# Mutating a minibinder against a bacterial deaminase-reductase domain protein

The starting design is a 70-residue minibinder that lays its second helix across helices and loops of the target, a bifunctional deaminase-reductase C-terminal domain-containing protein from Actinomycetota. All structures and binding changes here are computed predictions, not experimental observations.

Target: MATTASLVLGADGSSTKNGSSQPLSSTADRERFLRRRRDFDCLIIGGQTANSERYLQTPSPLVILSRSRPSLLEKNAQAHWWQMAPADAIARAEKEFGENIGIEAGPSIILELLALGKIDDFELSITPITGGEGLLDIQNLLKNFQEITEELVDGTQFFSCSGPIIKKQK

Starting design: SNETPEQKARRVAALFMALLGRSLEENRERLEALYRRAREGGAGGQEEYRRAMTRLVNAVHKEFWYLTQD

At one end of the interface, binder R51 rests against target K95 and E96, with like charges close together: R51 near K95, and binder E47 near E96. Binder R55 hydrogen-bonds to the backbone of target E94 and K95 and leans on F97. Further along, binder N58 meets target P61, while binder K62, W65 and Y66 gather around target P59.

## Round 1: H61L

The H61L variant's predicted grip is far looser than the starting design's. Binder H61 only grazes target T58, P59 and Q78, yet with leucine no reliable bound arrangement emerges. Polarity may matter here, though such light contacts hardly explain the size of the loss.

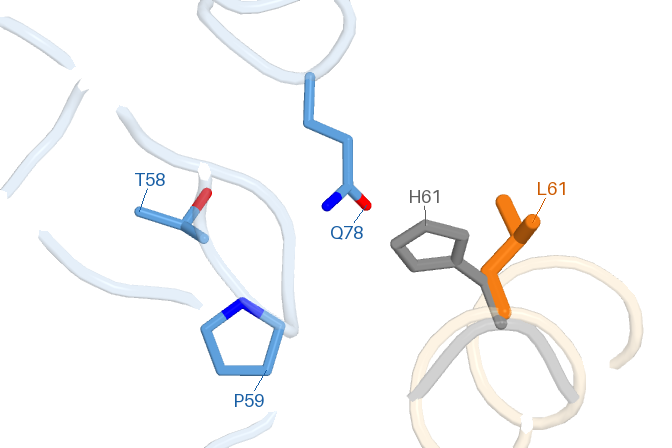
H61L overlaid on the earlier pose, with the old side chain gray, the new one orange, and target T58, P59 and Q78 blue. Each close-up shows one of several predicted models, with close polar atoms joined by dashes; the text goes by what most predictions agree on, which may be fewer bonds.

## Round 2: H61W

Swapping in H61W is expected to make a much weaker binder. Histidine's light contacts give way to an uncertain placement. As with leucine, a more hydrophobic side chain seems ill suited to the spot beside polar target T58 and Q78.

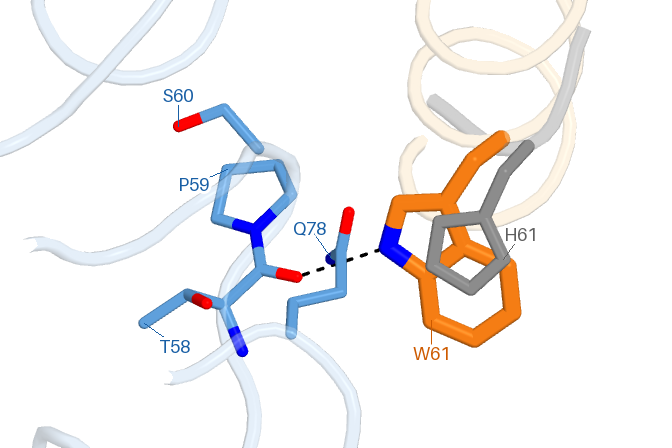
H61W with target T58, P59, S60 and Q78.

## Round 3: W65R

The W65R variant is predicted to bind far worse. Binder W65 lies against target T58 and P59, whereas the arginine variant has no dependable pose. Aromatic faces stack well on proline rings, and a flexible, charged chain is probably a poor substitute.

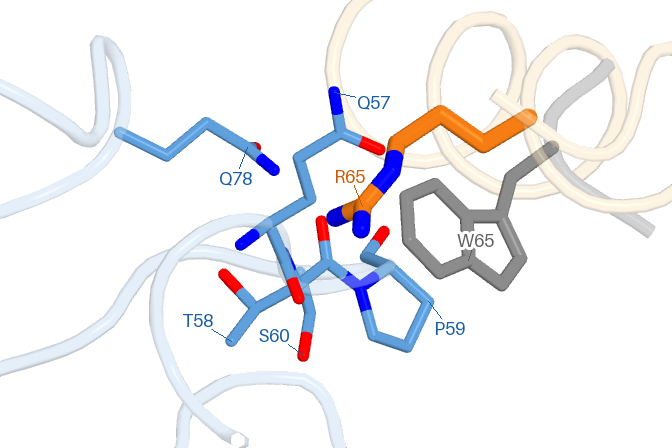
W65R overlaid on the earlier pose, with target Q57 through S60 and Q78.

## Round 4: K62V/Y66E

With K62V/Y66E, modelled association is much less favorable. Binder K62 donates hydrogen bonds to the backbone of target R38 and F40, which valine's side chain cannot do. Binder Y66 covers target R38 and P59 with a ring that glutamate lacks. The variant cannot be placed reliably, and either mutation could be responsible.

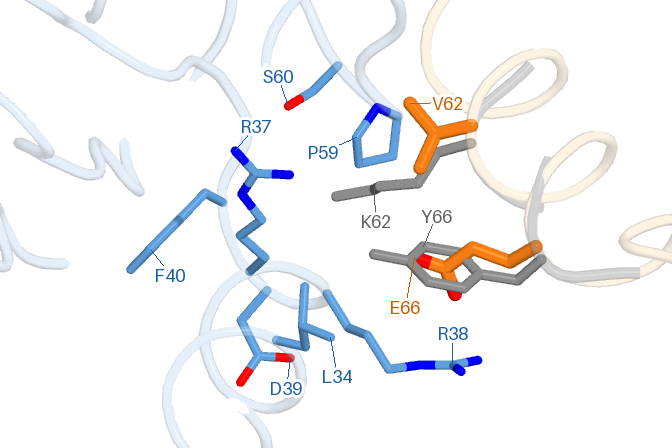
K62V/Y66E overlaid on the earlier pose, near target R38, F40 and P59.

## Round 5: E47R/R55N

E47R/R55N loosens the computed grip sharply, leaving no convincing complex. Arginine at binder position 47 could in principle relieve repulsion from target E96, but asparagine is probably too short to reach the target's E94 and K95 backbone as R55 does. This round cannot separate the effects.

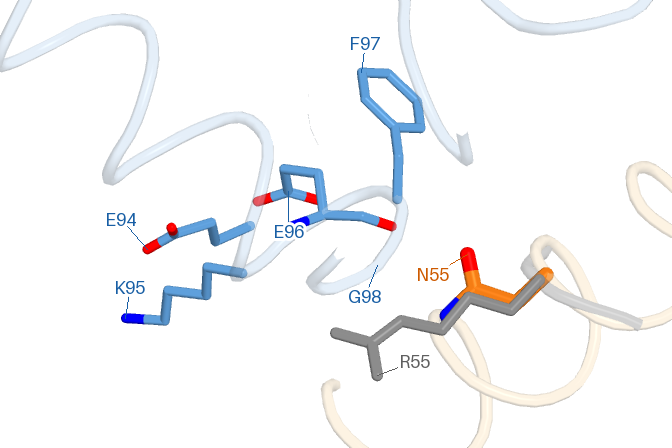
R55N overlaid on the earlier pose, with target E94 through G98.

## Round 6: R55Y

R55Y is expected to leave a far weaker binder. Tyrosine could plausibly lie against target F97, but the variant finds no settled pose. The likely cost is arginine's flexible reach and its hydrogen bonding to the target helix's backbone carbonyls.

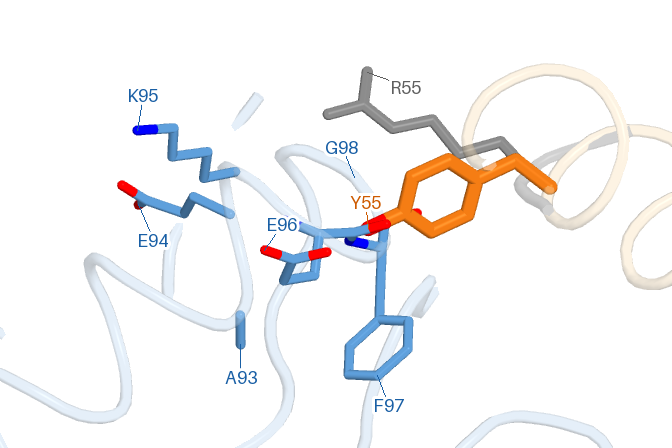
R55Y overlaid on the earlier pose, with target A93 through G98.

## Round 7: H61R/W65Y

The H61R/W65Y variant is predicted to bind better and replaces the start as the working design. Binder Y65 keeps tryptophan's contacts with target T58 and P59 and adds Q57, consistent with a polar-tipped ring suiting this loop. Binder R61 brushes only target Q78, giving up histidine's faint contact with T58 and P59. Neither mutation can be credited alone.

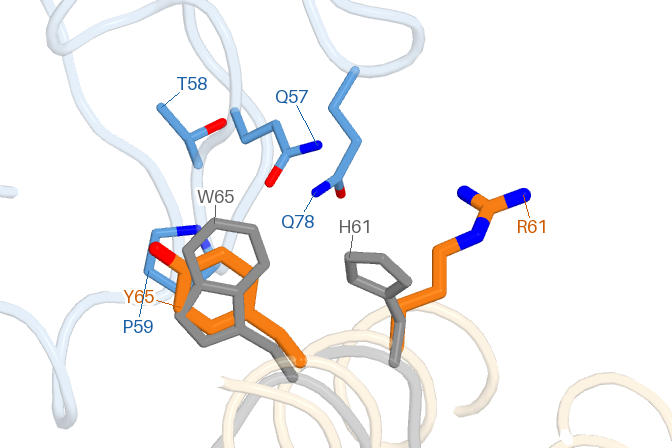
H61R/W65Y with target Q57, T58, P59 and Q78.

## Round 8: F64T

As modelled, the F64T variant associates more readily than the working design, and the mutation is kept. Neither phenylalanine nor threonine at this second-helix position holds a lasting target contact, but binder R61 now settles against target Q78. The benefit may be indirect, with the smaller side chain making room for R61 one turn away.

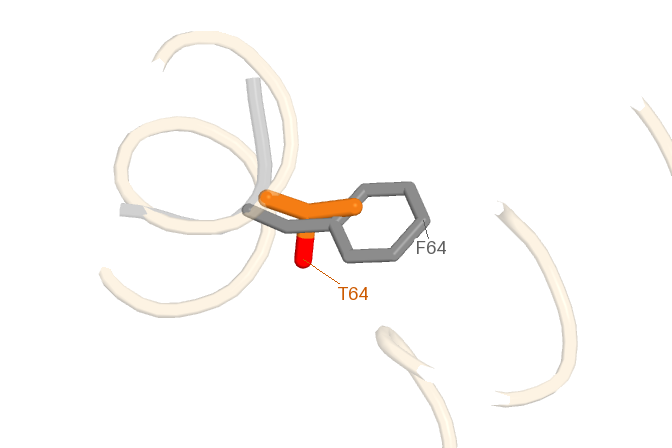
F64T, with no target residue near enough to draw.

## Round 9: K62E

The K62E variant's predicted hold is far looser, and its placement is uncertain. Lysine's ammonium group suits the backbone carbonyls of target R38 and F40, while its chain lies along P59. Glutamate cannot donate those hydrogen bonds and may also be repelled by nearby target D39 and D41.

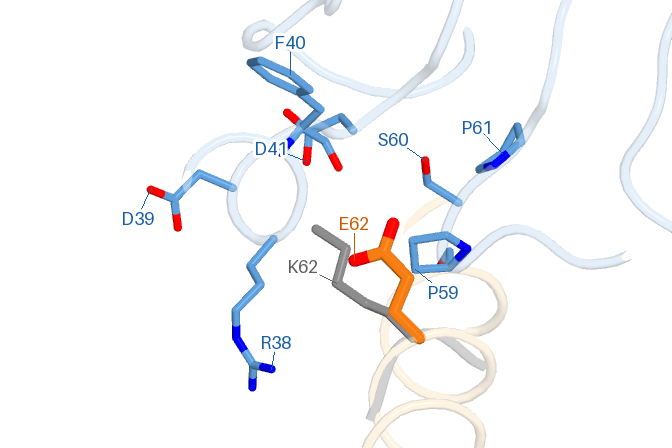
K62E overlaid on the earlier pose, near target R38 through D41 and P59.

## Round 10: E47R/R50N

Introducing E47R/R50N is expected to weaken binding greatly. In the working design, binder R50 forms a salt bridge with target E96. Afterward, neither N50 nor R47 steadily engages the target. Losing the bridge plausibly outweighs any relief of E47's repulsion, although R47 itself could also be harmful.

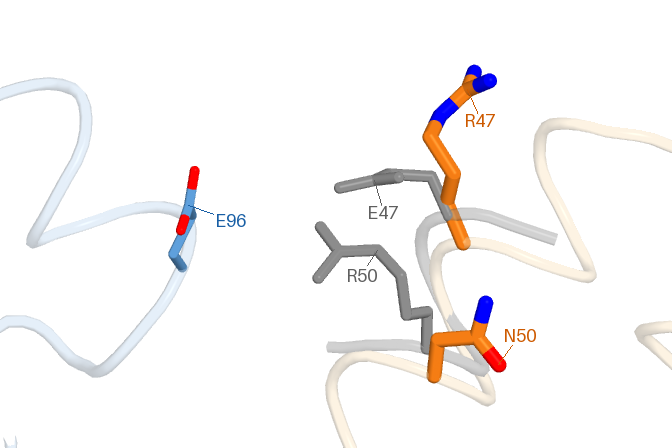
E47R/R50N with target E96.

## Round 11: T4S/Y66N

The T4S/Y66N variant is computed to bind much worse. Binder position 4, in a loop, has no steady target contact either way. Binder N66 still touches target R38 and hydrogen-bonds to its backbone, but loses tyrosine's contact with P59. Binder K62 trades its own bond to that backbone for a salt bridge with target D41. These shifts point toward Y66N without isolating it.

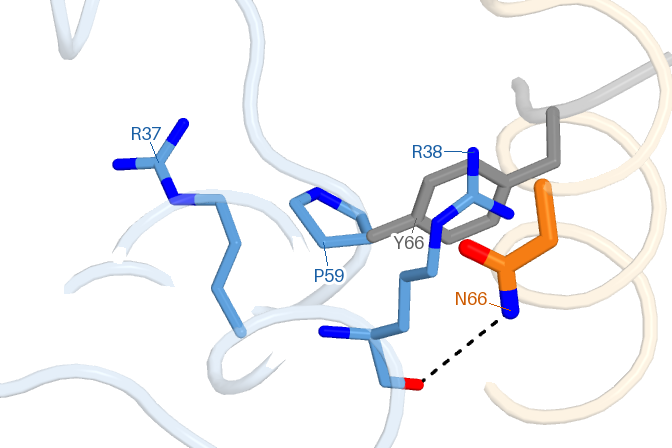
Y66N with target R37, R38 and P59.

## Round 12: R51K/K62E

With R51K/K62E, the binder is predicted to associate far less readily, and no trustworthy pose remains. R51K preserves the positive charge beside target K95, which R51 contacts. K62E removes the donor to the target's R38 and F40 backbone and, judging from round 9, could account for the loss alone.

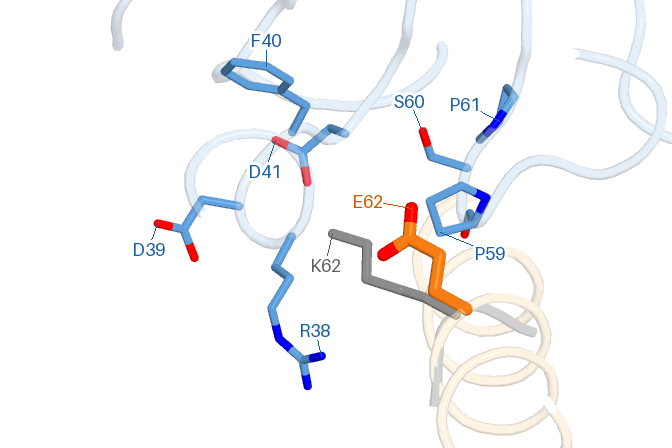
K62E overlaid on the earlier pose, near target R38, F40, D41 and P59.

## Round 13: R61L

R61L makes the modelled grip much looser. Binder R61 rests against target Q78, and with leucine the complex is unresolved. Leucine has now fared badly in place of both histidine and arginine, suggesting a preference for a polar side chain beside the target's glutamine.

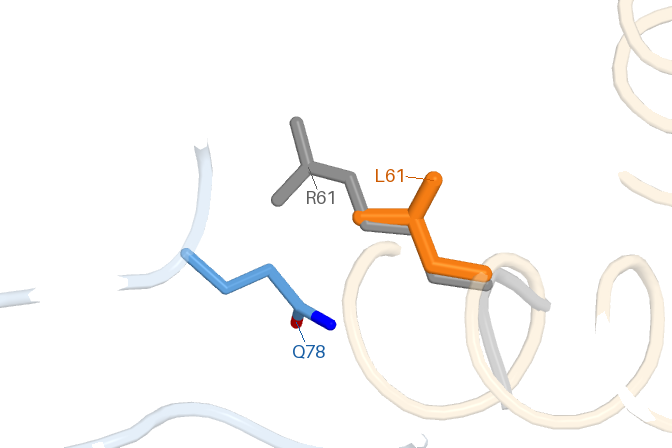
R61L overlaid on the earlier pose, with target Q78.

## Round 14: R51I

Swapping in R51I is expected to give a stronger binder, and it joins the working design. Binder R51 presses against target K95, whereas I51 only skims K95 and E96. Since contact is lighter, the gain may come from removing a positive charge beside the target's lysine.

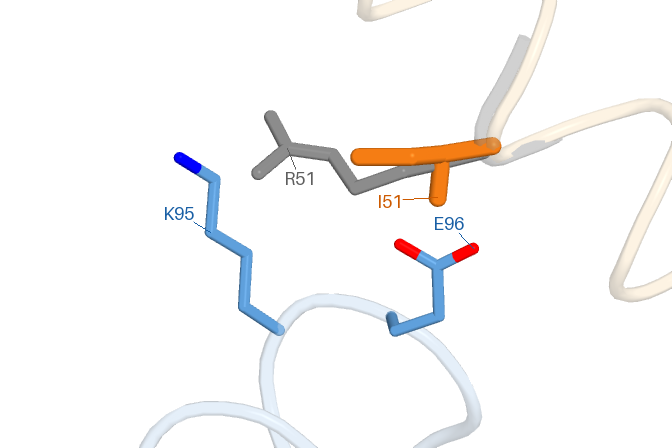
R51I with target K95 and E96.

## Round 15: R55K/Y66L

The R55K/Y66L variant is predicted to bind far worse, with no credible docking. Lysine keeps the charge but lacks the broad guanidinium group that binder R55 offers the target's E94 and K95 backbone. Leucine stays hydrophobic but presents no flat ring to target R38 and P59. Either loss, or both, may matter.

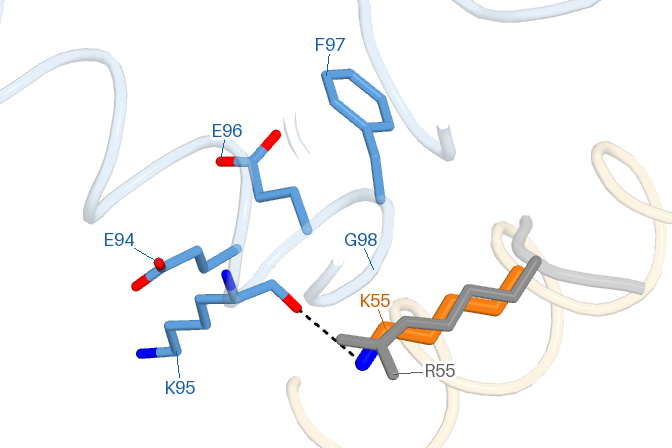
R55K with target E94 through G98.

## Round 16: K62S

With K62S, computed association is far less favorable than for the working design, and the pose is undetermined. Serine can donate a hydrogen bond, but it is uncharged and probably too short to reach the target's R38 and F40 backbone or to cover P59.

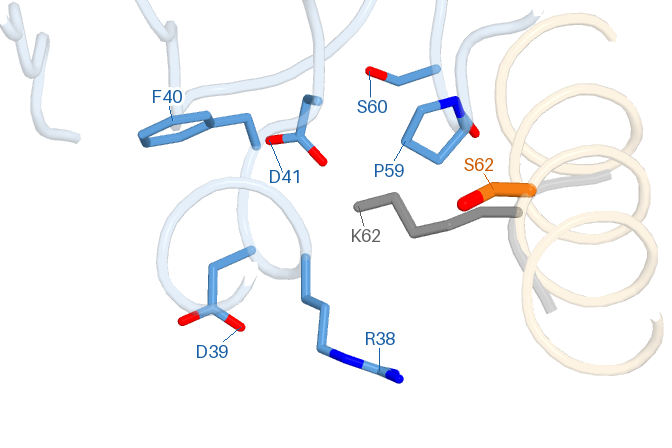
K62S overlaid on the earlier pose, near target R38, F40 and P59.

## Round 17: Y66N

Y66N alone leaves the predicted grip much looser, so the loss does not require T4S. Binder N66 again gives up target P59 and bonds to the R38 backbone, while binder K62 loses that bond and pairs with target D41. Binder Q69 also gains a hydrogen bond to target Q57. The new polar contacts apparently cannot replace the aromatic packing and K62's original arrangement.

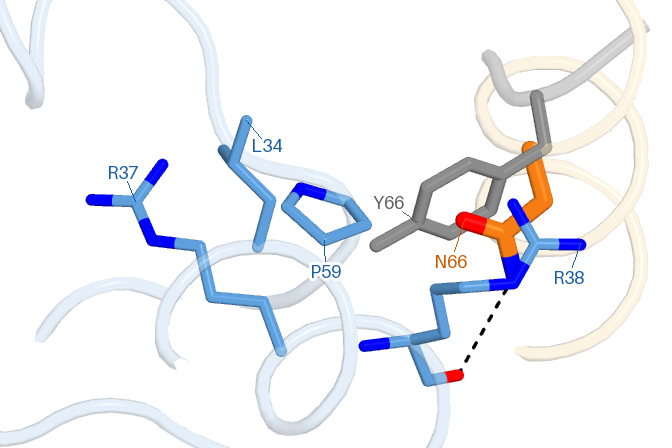
Y66N with target L34, R37, R38 and P59.

## The final design

The best design in the series is R51I/H61R/F64T/W65Y, predicted to bind far better than the start and modelled with a confident interface.

Final sequence: SNETPEQKARRVAALFMALLGRSLEENRERLEALYRRAREGGAGGQEEYRIAMTRLVNAVRKETYYLTQD

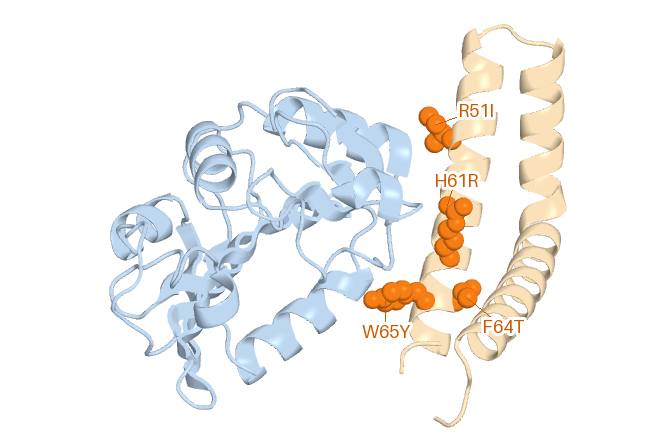
The whole final complex, with the target pale blue, the binder pale orange and the R51I/H61R/F64T/W65Y side chains as orange spheres.

## What this target wants

The predictions favor a helix that offers long, positive side chains to the target's backbone: binder R55 for target E94 and K95, and binder K62 for target R38 and F40. They also favor aromatic rings at binder positions 65 and 66, around target P59. In the best design, binder R50 pairs with target E96, while binder T54 and N58 rest on target F97 and P61 respectively, though none of these is tested alone.

Around this core, the preferred binder residues are a polar one such as arginine at 61, uncharged isoleucine at 51, and the smaller threonine over phenylalanine at 64. The predictions argue against leucine or tryptophan at 61, short or acidic residues at 62, replacing R55, and giving up either aromatic ring, even in exchange for new hydrogen bonds.